# Side-chain changes in a nanobody modelled against an Acuticoccus integron protein

A leucine on one strand of the target, an Acuticoccus protein annotated as an integron, offers the starting nanobody both a greasy side chain to lean on and a backbone to hydrogen-bond with. Structures and outcomes here are computed rather than measured, each shift in binding being a prediction model's assessment of that mutant's interface.

Target sequence, possibly a single domain: MRRPVAATLAIVLTGLMAAVPPTFGATVTQDDSHDVLIEIGGDASVNACAQSGAVVDAGKDGAVVRRGPSEDYGLLDQLVDGTSVFVCATEGSWLAVVYGSGDCGVSEPWPEKKTYNGPCLSGWLPASRVKIIAG

Starting nanobody: QVQLQESGGGLVQAGGSLRLSCAASGSNISRLVMGWYRQAPGKEREFVAAILRGGFTKYADSVKGRFTISRDNAKNTVYLQMNSLKPEDTAVYYCAVIGLLGNQYDYWGQGTQVTVSS

Co-folded model of the target and the binder:
Amino acid sequence: MRRPVAATLAIVLTGLMAAVPPTFGATVTQDDSHDVLIEIGGDASVNACAQSGAVVDAGKDGAVVRRGPSEDYGLLDQLVDGTSVFVCATEGSWLAVVYGSGDCGVSEPWPEKKTYNGPCLSGWLPASRVKIIAG
Amino acid sequence: QVQLQESGGGLVQAGGSLRLSCAASGSNISRLVMGWYRQAPGKEREFVAAILRGGFTKYADSVKGRFTISRDNAKNTVYLQMNSLKPEDTAVYYCAVIGLLGNQYDYWGQGTQVTVSS
């Protein structure tokens, strides 16, 4: 008698676990590029980060930048009103942003989607703390 | 990989001061949230202090006003200045990269013992 059921179960379990990669901000791998993994680009017809904005309504505590798109993720930074940010993705009420001084390299198209590895900082801000200026 | 090495621990009388150092290699700490945790014998490891990428600092209530976290990005080093030490501050102190969830850390050093005698 053939017993095909055991082989099918093993493939499904292995495939499911292997198919669940970390989401944005779910796991931090320490290297020279970033402590937050966001993937941007993948459309050659628009900039890698399609919008830009400025921090608003930050208060004296600043707008909180987190490792991921919820209040359960660890704090990275606190930004003051008027801080410029590039807006690169949205997850619920959170924006994946790139910010910092100098050229962040996201105001140009990236034909392939890839993890941000440029010189600027990345993280997640509440959408309520960002006024979109362009895009 | 980030590697963290703590130093500056030791035996000190109550009311005294110590300065802990954490030298980092393998990554630029200016891009990281760095912190200190401590663990007393028979207790769980607890948060002490953190410094965010922009320089904002956070402290556990039990150490506010007595402990100061700081960093020197040029030396790739984080410090914990501990003043007005109490016997209950006795613990192994760990430098850490504060991780994905706010009360977790991704990497930590081997720790340095701080003992406060009465």

Numbering runs sequentially along each chain rather than by an antibody scheme. The leucine is target Leu76, met by binder Val33 from CDR1 and Arg53 from CDR2, while CDR3 lies against target Arg67, Tyr73 and Gly74. All changes are in the binder, and each mutant is made from and compared with the parent, the best design so far.

## Gly54Leu

Predicted affinity rises with Gly54Leu, in CDR2. Glycine offers only a backbone hydrogen bond to target Asp77; leucine keeps it and adds packing against target Asp77 and Leu121. As the pose adjusts, binder Arg53 gains a salt bridge to Asp77, although binder Leu100 leaves target Tyr73. The added nonpolar cover and charge pairing probably outweigh that loss. This mutant becomes the parent.

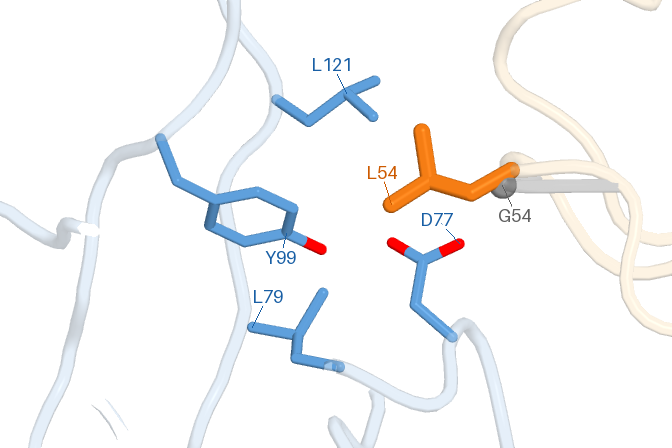
Gly54Leu near target Asp77 and Leu121, with the old residue in gray, the new one in orange and target residues in blue. These views use one predicted model apiece and draw its polar contacts as dashes; some don't hold up in repeat predictions, and the text doesn't count them.

## Phe56Thr/Gly99Tyr

The double mutant Phe56Thr/Gly99Tyr scores above the parent. In CDR2, threonine only grazes target Gln78, where phenylalanine had packed. In CDR3, tyrosine rests against target Arg67, replacing glycine's backbone hydrogen bond, and binder Leu101 loses target Tyr73 in the shifted pose. Aromatic rings pair well with arginine, but neither change can be credited alone. Both are carried forward.

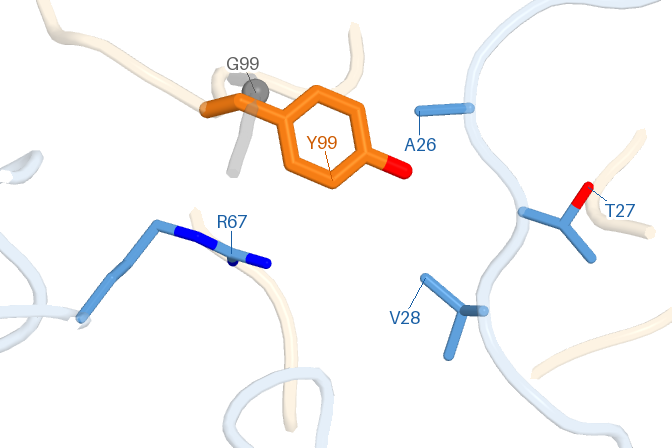
Gly99Tyr with target Val28 and Arg67.

## Ser27Ile

With Ser27Ile, in CDR1, the modelled interface deteriorates. Neither serine nor isoleucine touches the target consistently, and the small change of pose adds packing between binder Leu100 and target Gly74. These contacts do not explain the decline. Serine stays in the parent.

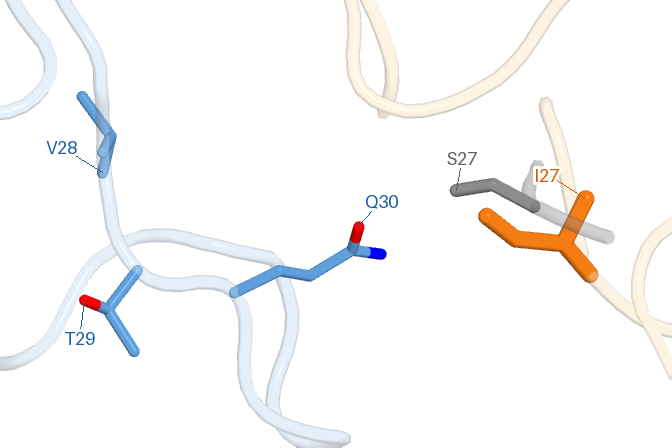
Ser27Ile with target Val28, Thr29 and Gln30.

## Tyr99Gln

Tyr99Gln scores below the parent. The binder's CDR3 tyrosine packs against target Arg67, whereas glutamine gives up that contact and hydrogen-bonds to target His34. A flexible amide may be a poor substitute for a broad, flat ring beside the arginine, and the change is dropped.

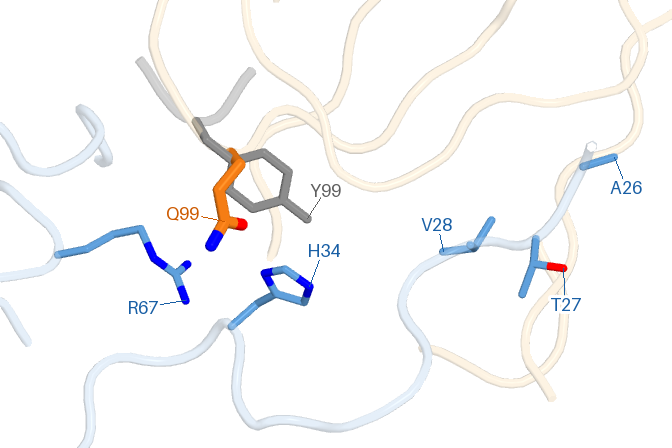
Tyr99Gln with target His34 and Arg67.

## Tyr99Trp

Predicted affinity falls with Tyr99Trp. Tryptophan retains target Arg67 and also reaches target Val28 and Asp35, while binder Leu101 regains target Tyr73. The wider contact brings no benefit, perhaps because the larger ring fits only in a less favorable pose. The parent keeps tyrosine.

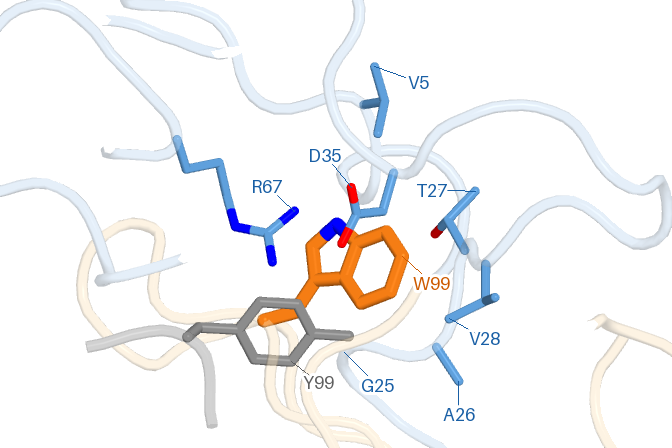
Tyr99Trp among target Val28, Asp35 and Arg67.

## Leu52Tyr

For Leu52Tyr, the modelled interface deteriorates sharply. This CDR2 leucine lies along target Leu75, Leu76, Asp77 and Gln78. Tyrosine holds on to only Leu75 and Gln78, and binder Lys58 loses its hydrogen bond to Gln78. A long, rigid ring apparently cannot settle against the strand as leucine does, so leucine remains.

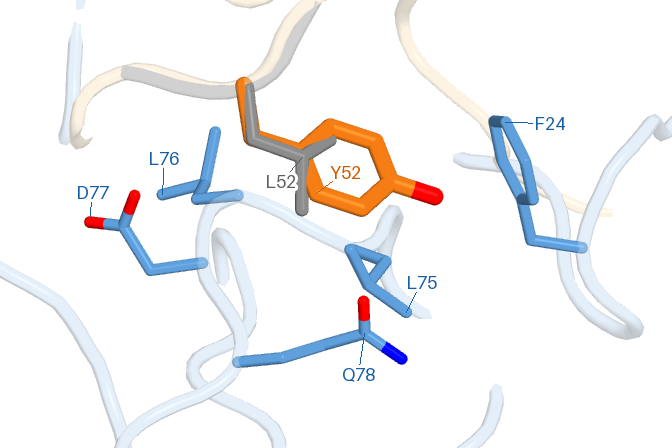
Leu52Tyr beside target Leu75 through Gln78.

## Val33Phe

Val33Phe scores far below the parent. Valine in CDR1 packs against target Leu76. Phenylalanine touches target Leu75 and Gln78 as well, but the nanobody now docks in a different pose. This suggests that the original arrangement has too little room for the ring. The mutant is set aside.

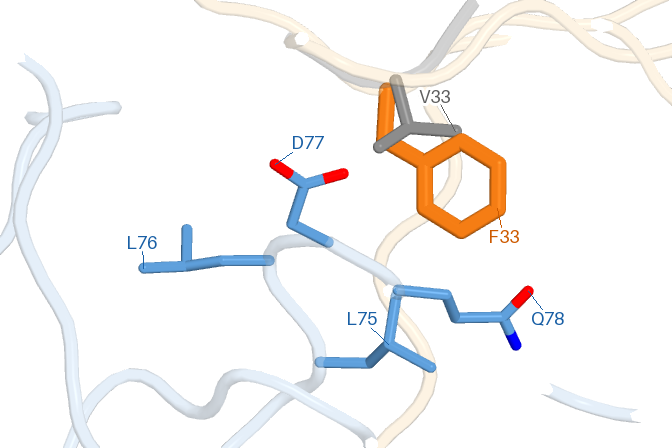
Val33Phe beside target Leu75, Leu76 and Gln78.

## Tyr99Phe/Asp106Glu

Together, the CDR3 changes Tyr99Phe/Asp106Glu lower predicted affinity. Phenylalanine packs against target Arg67 as tyrosine does, and glutamate brushes target Arg3, where aspartate had no stable contact. The missing tyrosine hydroxyl could matter, but its effect cannot be separated from that of the longer acid. Neither change is kept.

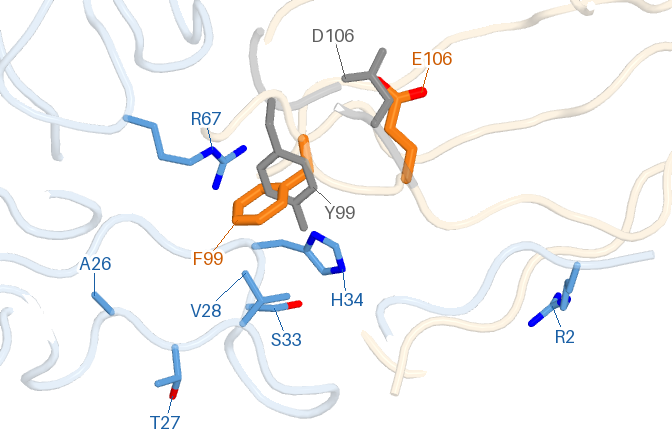
Tyr99Phe/Asp106Glu with target Arg2, His34 and Arg67.

## Tyr105Trp

Tyr105Trp scores about level with the parent. Neither ring at this CDR3 position engages the target steadily, which may be why the swap matters little, although the pose moves enough for binder Tyr99 to reach target Gln30. The parent is unchanged.

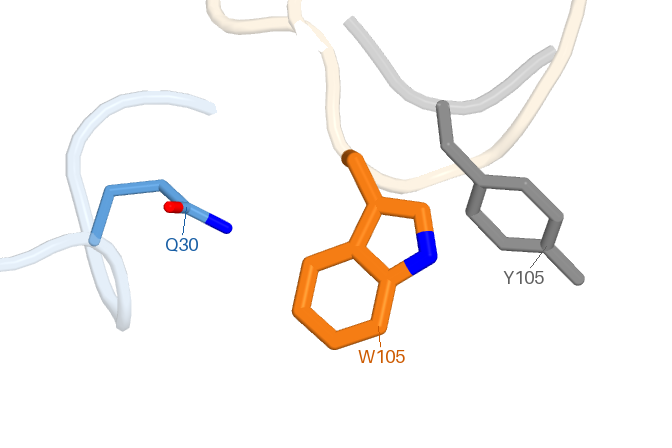
Tyr105Trp with target Gln30.

## Leu52Asn

Predicted affinity falls steeply with Leu52Asn. The parent's leucine covers target Leu75 through Gln78, but the mutant cannot be docked reliably, so its contacts are unknown. Asparagine is similar in size to leucine but polar, suggesting that this patch needs nonpolar surface as well as a fitting shape. Leucine is retained.

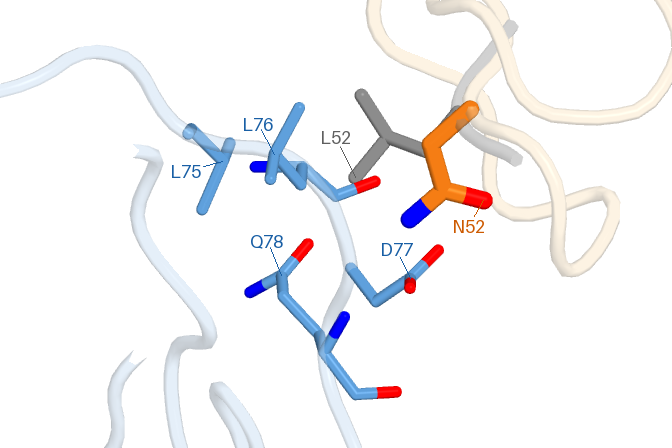
Leu52Asn laid onto the parent's pose, beside target Leu75 through Gln78.

## Arg53Lys

The mutant Arg53Lys scores well below the parent, by a large margin. The CDR2 arginine forms salt bridges with target Asp35 and Asp77, hydrogen-bonds to target Tyr99 and the Ser122 backbone, and packs against target Leu76 and Leu121. Lysine yields no dependable pose. Positive charge alone seems insufficient, probably because arginine's flat guanidinium group can donate hydrogen bonds to several partners at once. Arginine stays.

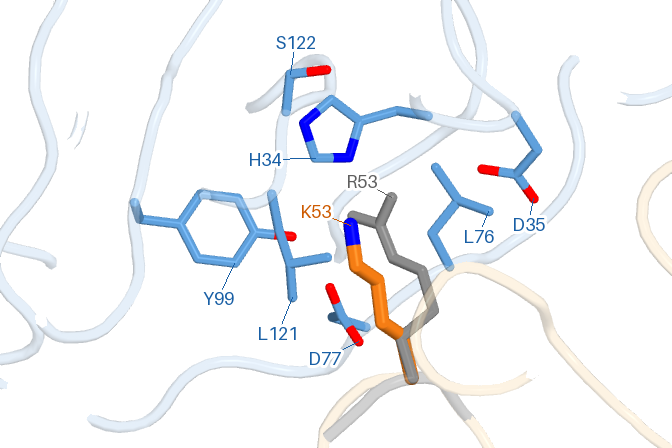
Arg53Lys laid onto the parent's pose, among target Asp35, Asp77, Tyr99 and Ser122.

## Arg53Ser

Arg53Ser brings a large fall in predicted affinity, and the mutant's placement is uncertain. Serine could in principle keep arginine's backbone hydrogen bonds to target Leu76 and Asp77, but it lacks the charge to pair with the aspartates and the length to reach target Tyr99. The side chain therefore appears essential, and the change is discarded.

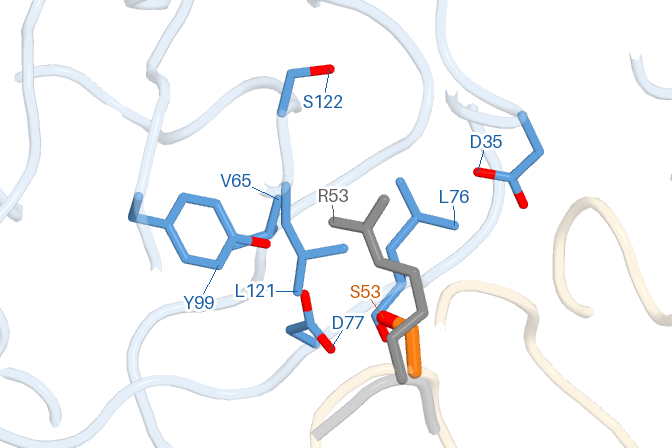
Arg53Ser laid onto the parent's pose, near target Leu76, Asp77 and Tyr99.

## Ser27Glu

The modelled interface improves with Ser27Glu. Where serine had no lasting contact, glutamate hydrogen-bonds to target Ser33 and the backbone of target His34 and Asp35, also packing against Ser33 and His34. Its carboxylate probably suits this loop by accepting bonds from hydroxyl and backbone NH groups, which isoleucine cannot do. The adjusted pose also brings binder Gln1 onto target Asp32 and binder Val97 onto His34. This mutant is the new parent.

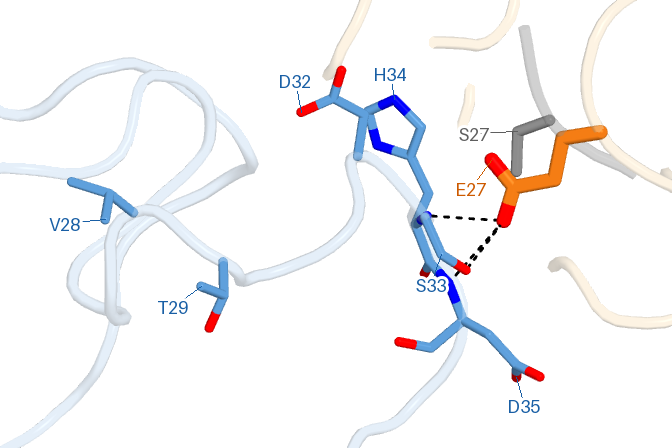
Ser27Glu beside target Ser33, His34 and Asp35.

## Leu100Phe

Leu100Phe, in CDR3, scores below the parent. Leucine only skims target Asp72, Tyr73 and Gly74, whereas phenylalanine packs against Asp72 and Tyr73. The closer contact leaves the decline unexplained, and leucine is kept.

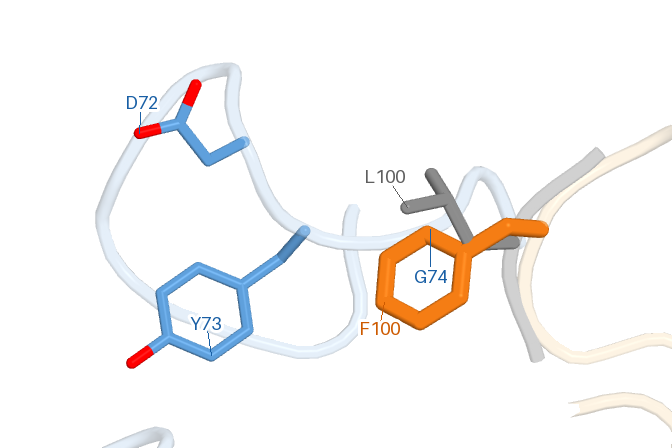
Leu100Phe beside target Asp72, Tyr73 and Gly74.

## Val97Ile/Ile98Val

Predicted affinity holds roughly steady with Val97Ile/Ile98Val, in CDR3. Isoleucine at binder position 97 packs against target His34 just as valine does, and neither residue at position 98 makes a persistent contact. Exchanging these similar branched side chains seems to preserve the local chemistry. The pair is not carried forward.

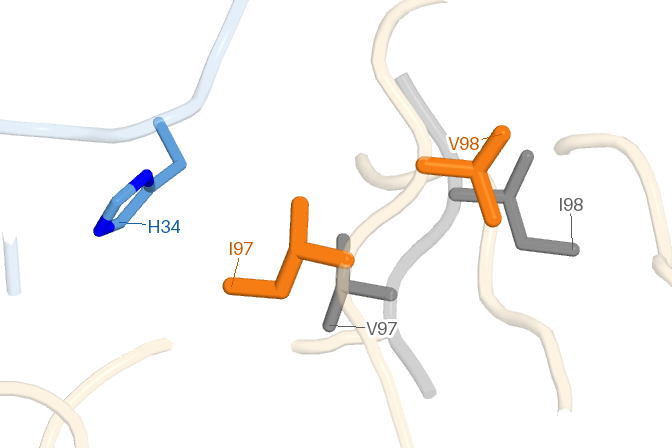
Val97Ile/Ile98Val with target His34.

## Arg31Tyr

With Arg31Tyr, the modelled interface deteriorates severely. In the current parent, this CDR1 arginine forms a salt bridge with target Asp35 and hydrogen-bonds to the backbone of target Cys120. Tyrosine instead bonds to the target Pro119 backbone and packs against Pro119 and Leu121. Binder Gln1, Val2 and Glu27 also lose contacts with target Asp32, His34 and Ser33, respectively, so the charge pair may help hold that whole loop against the nanobody. Arginine remains.

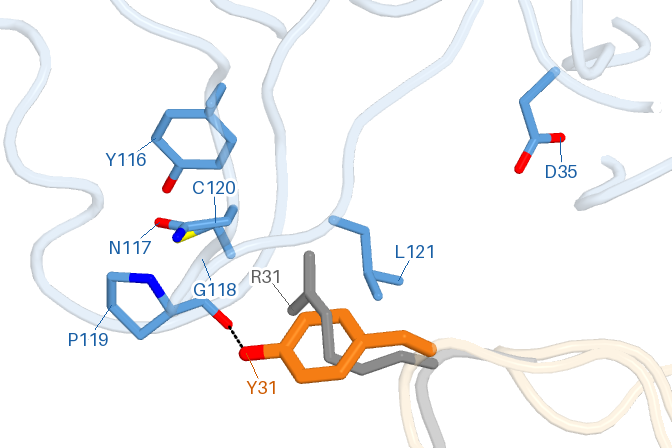
Arg31Tyr among target Asp35, Pro119, Cys120 and Leu121.

## Leu52Val/Thr56Phe

The CDR2 mutant Leu52Val/Thr56Phe scores far below the parent. The nanobody adopts a different pose, in which valine meets target His34 and Asp77 instead of spanning Leu75 through Gln78. Phenylalanine, unlike the threonine near Gln78, lies against target Asp32, Ser33, His34 and Leu76. Since the starting design accommodates Phe56, the shortened side chain at position 52 is the likelier cause, though this is not isolated. Both changes are dropped.

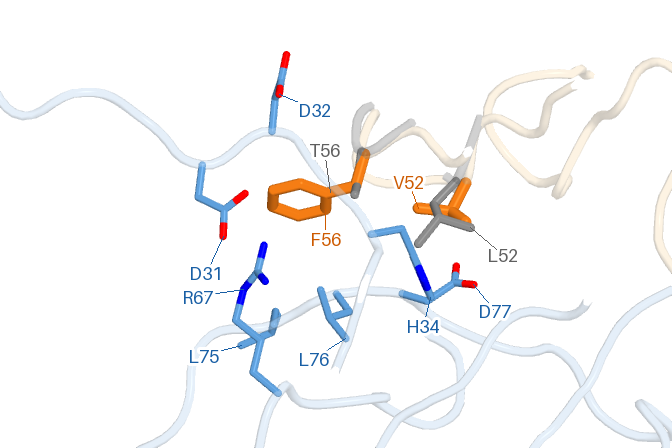
Leu52Val/Thr56Phe with target Asp32, His34, Leu76 and Asp77.

## Arg53Glu

Predicted affinity falls drastically with Arg53Glu, and no trustworthy pose emerges. The parent's arginine now pairs with target Asp77 and still hydrogen-bonds to target Tyr99 and the Ser122 backbone. Glutamate would remove those donors and set a negative charge beside the aspartate. Repulsion may contribute, but the lysine and serine mutants suggest that losing arginine is damaging enough. The parent stands.

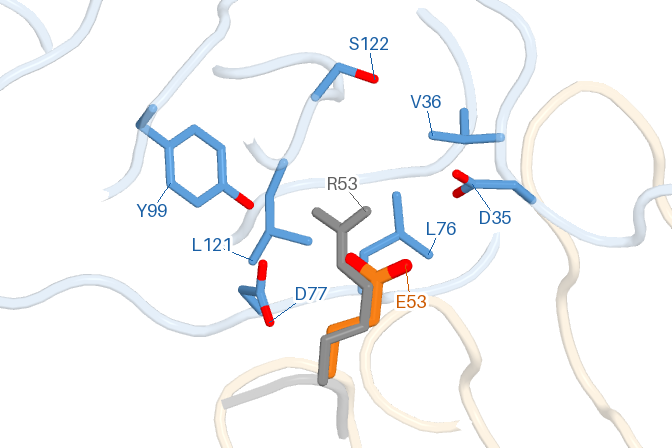
Arg53Glu laid onto the parent's pose, among target Asp35, Asp77, Tyr99 and Ser122.

## The final design and the target's preferences

The best design carries Ser27Glu/Gly54Leu/Phe56Thr/Gly99Tyr. It scores far above the starting nanobody, and its interface is predicted with confidence.

Final nanobody: QVQLQESGGGLVQAGGSLRLSCAASGENISRLVMGWYRQAPGKEREFVAAILRLGTTKYADSVKGRFTISRDNAKNTVYLQMNSLKPEDTAVYYCAVIYLLGNQYDYWGQGTQVTVSS

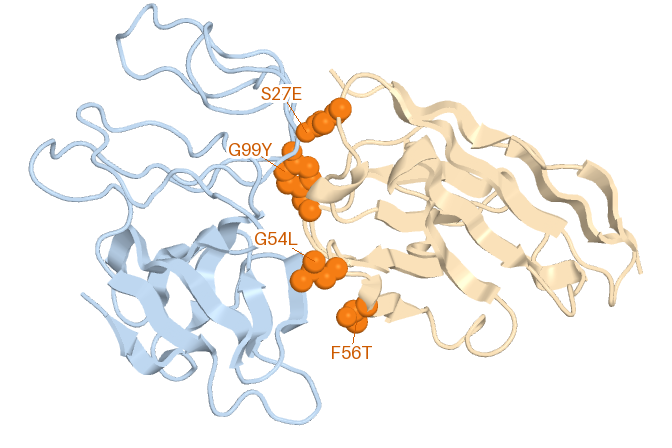
The final complex, with the target in pale blue, the binder in pale orange and side chains that differ from the start as orange spheres.

Along target Leu75 through Gln78, the predictions favor closely fitting aliphatic side chains: binder Val33 against Leu76, Leu52 across the stretch, and Leu54 against Asp77 and Leu121. Between the leucines, they favor arginine specifically at binder position 53, where it links target Asp77, Tyr99 and Ser122.

At the target loop from Asp32 to Asp35, the modelled preference is for polar partners, with binder Glu27 accepting hydrogen bonds and Arg31 pairing with Asp35. Tyrosine is favored at binder position 99, where it finally packs against target Arg67 and His34 and hydrogen-bonds to the latter.

The predictions argue against aromatic rings at binder positions 31, 33, 52 and 100, isoleucine at 27, asparagine at 52, glutamine or tryptophan at 99, and every tested replacement of Arg53. Conservative swaps at 105, or at 97 and 98 together, make little difference. Extra contact is no guarantee of a better modelled interface, since this target appears to reward side chains that match the local shape and polarity.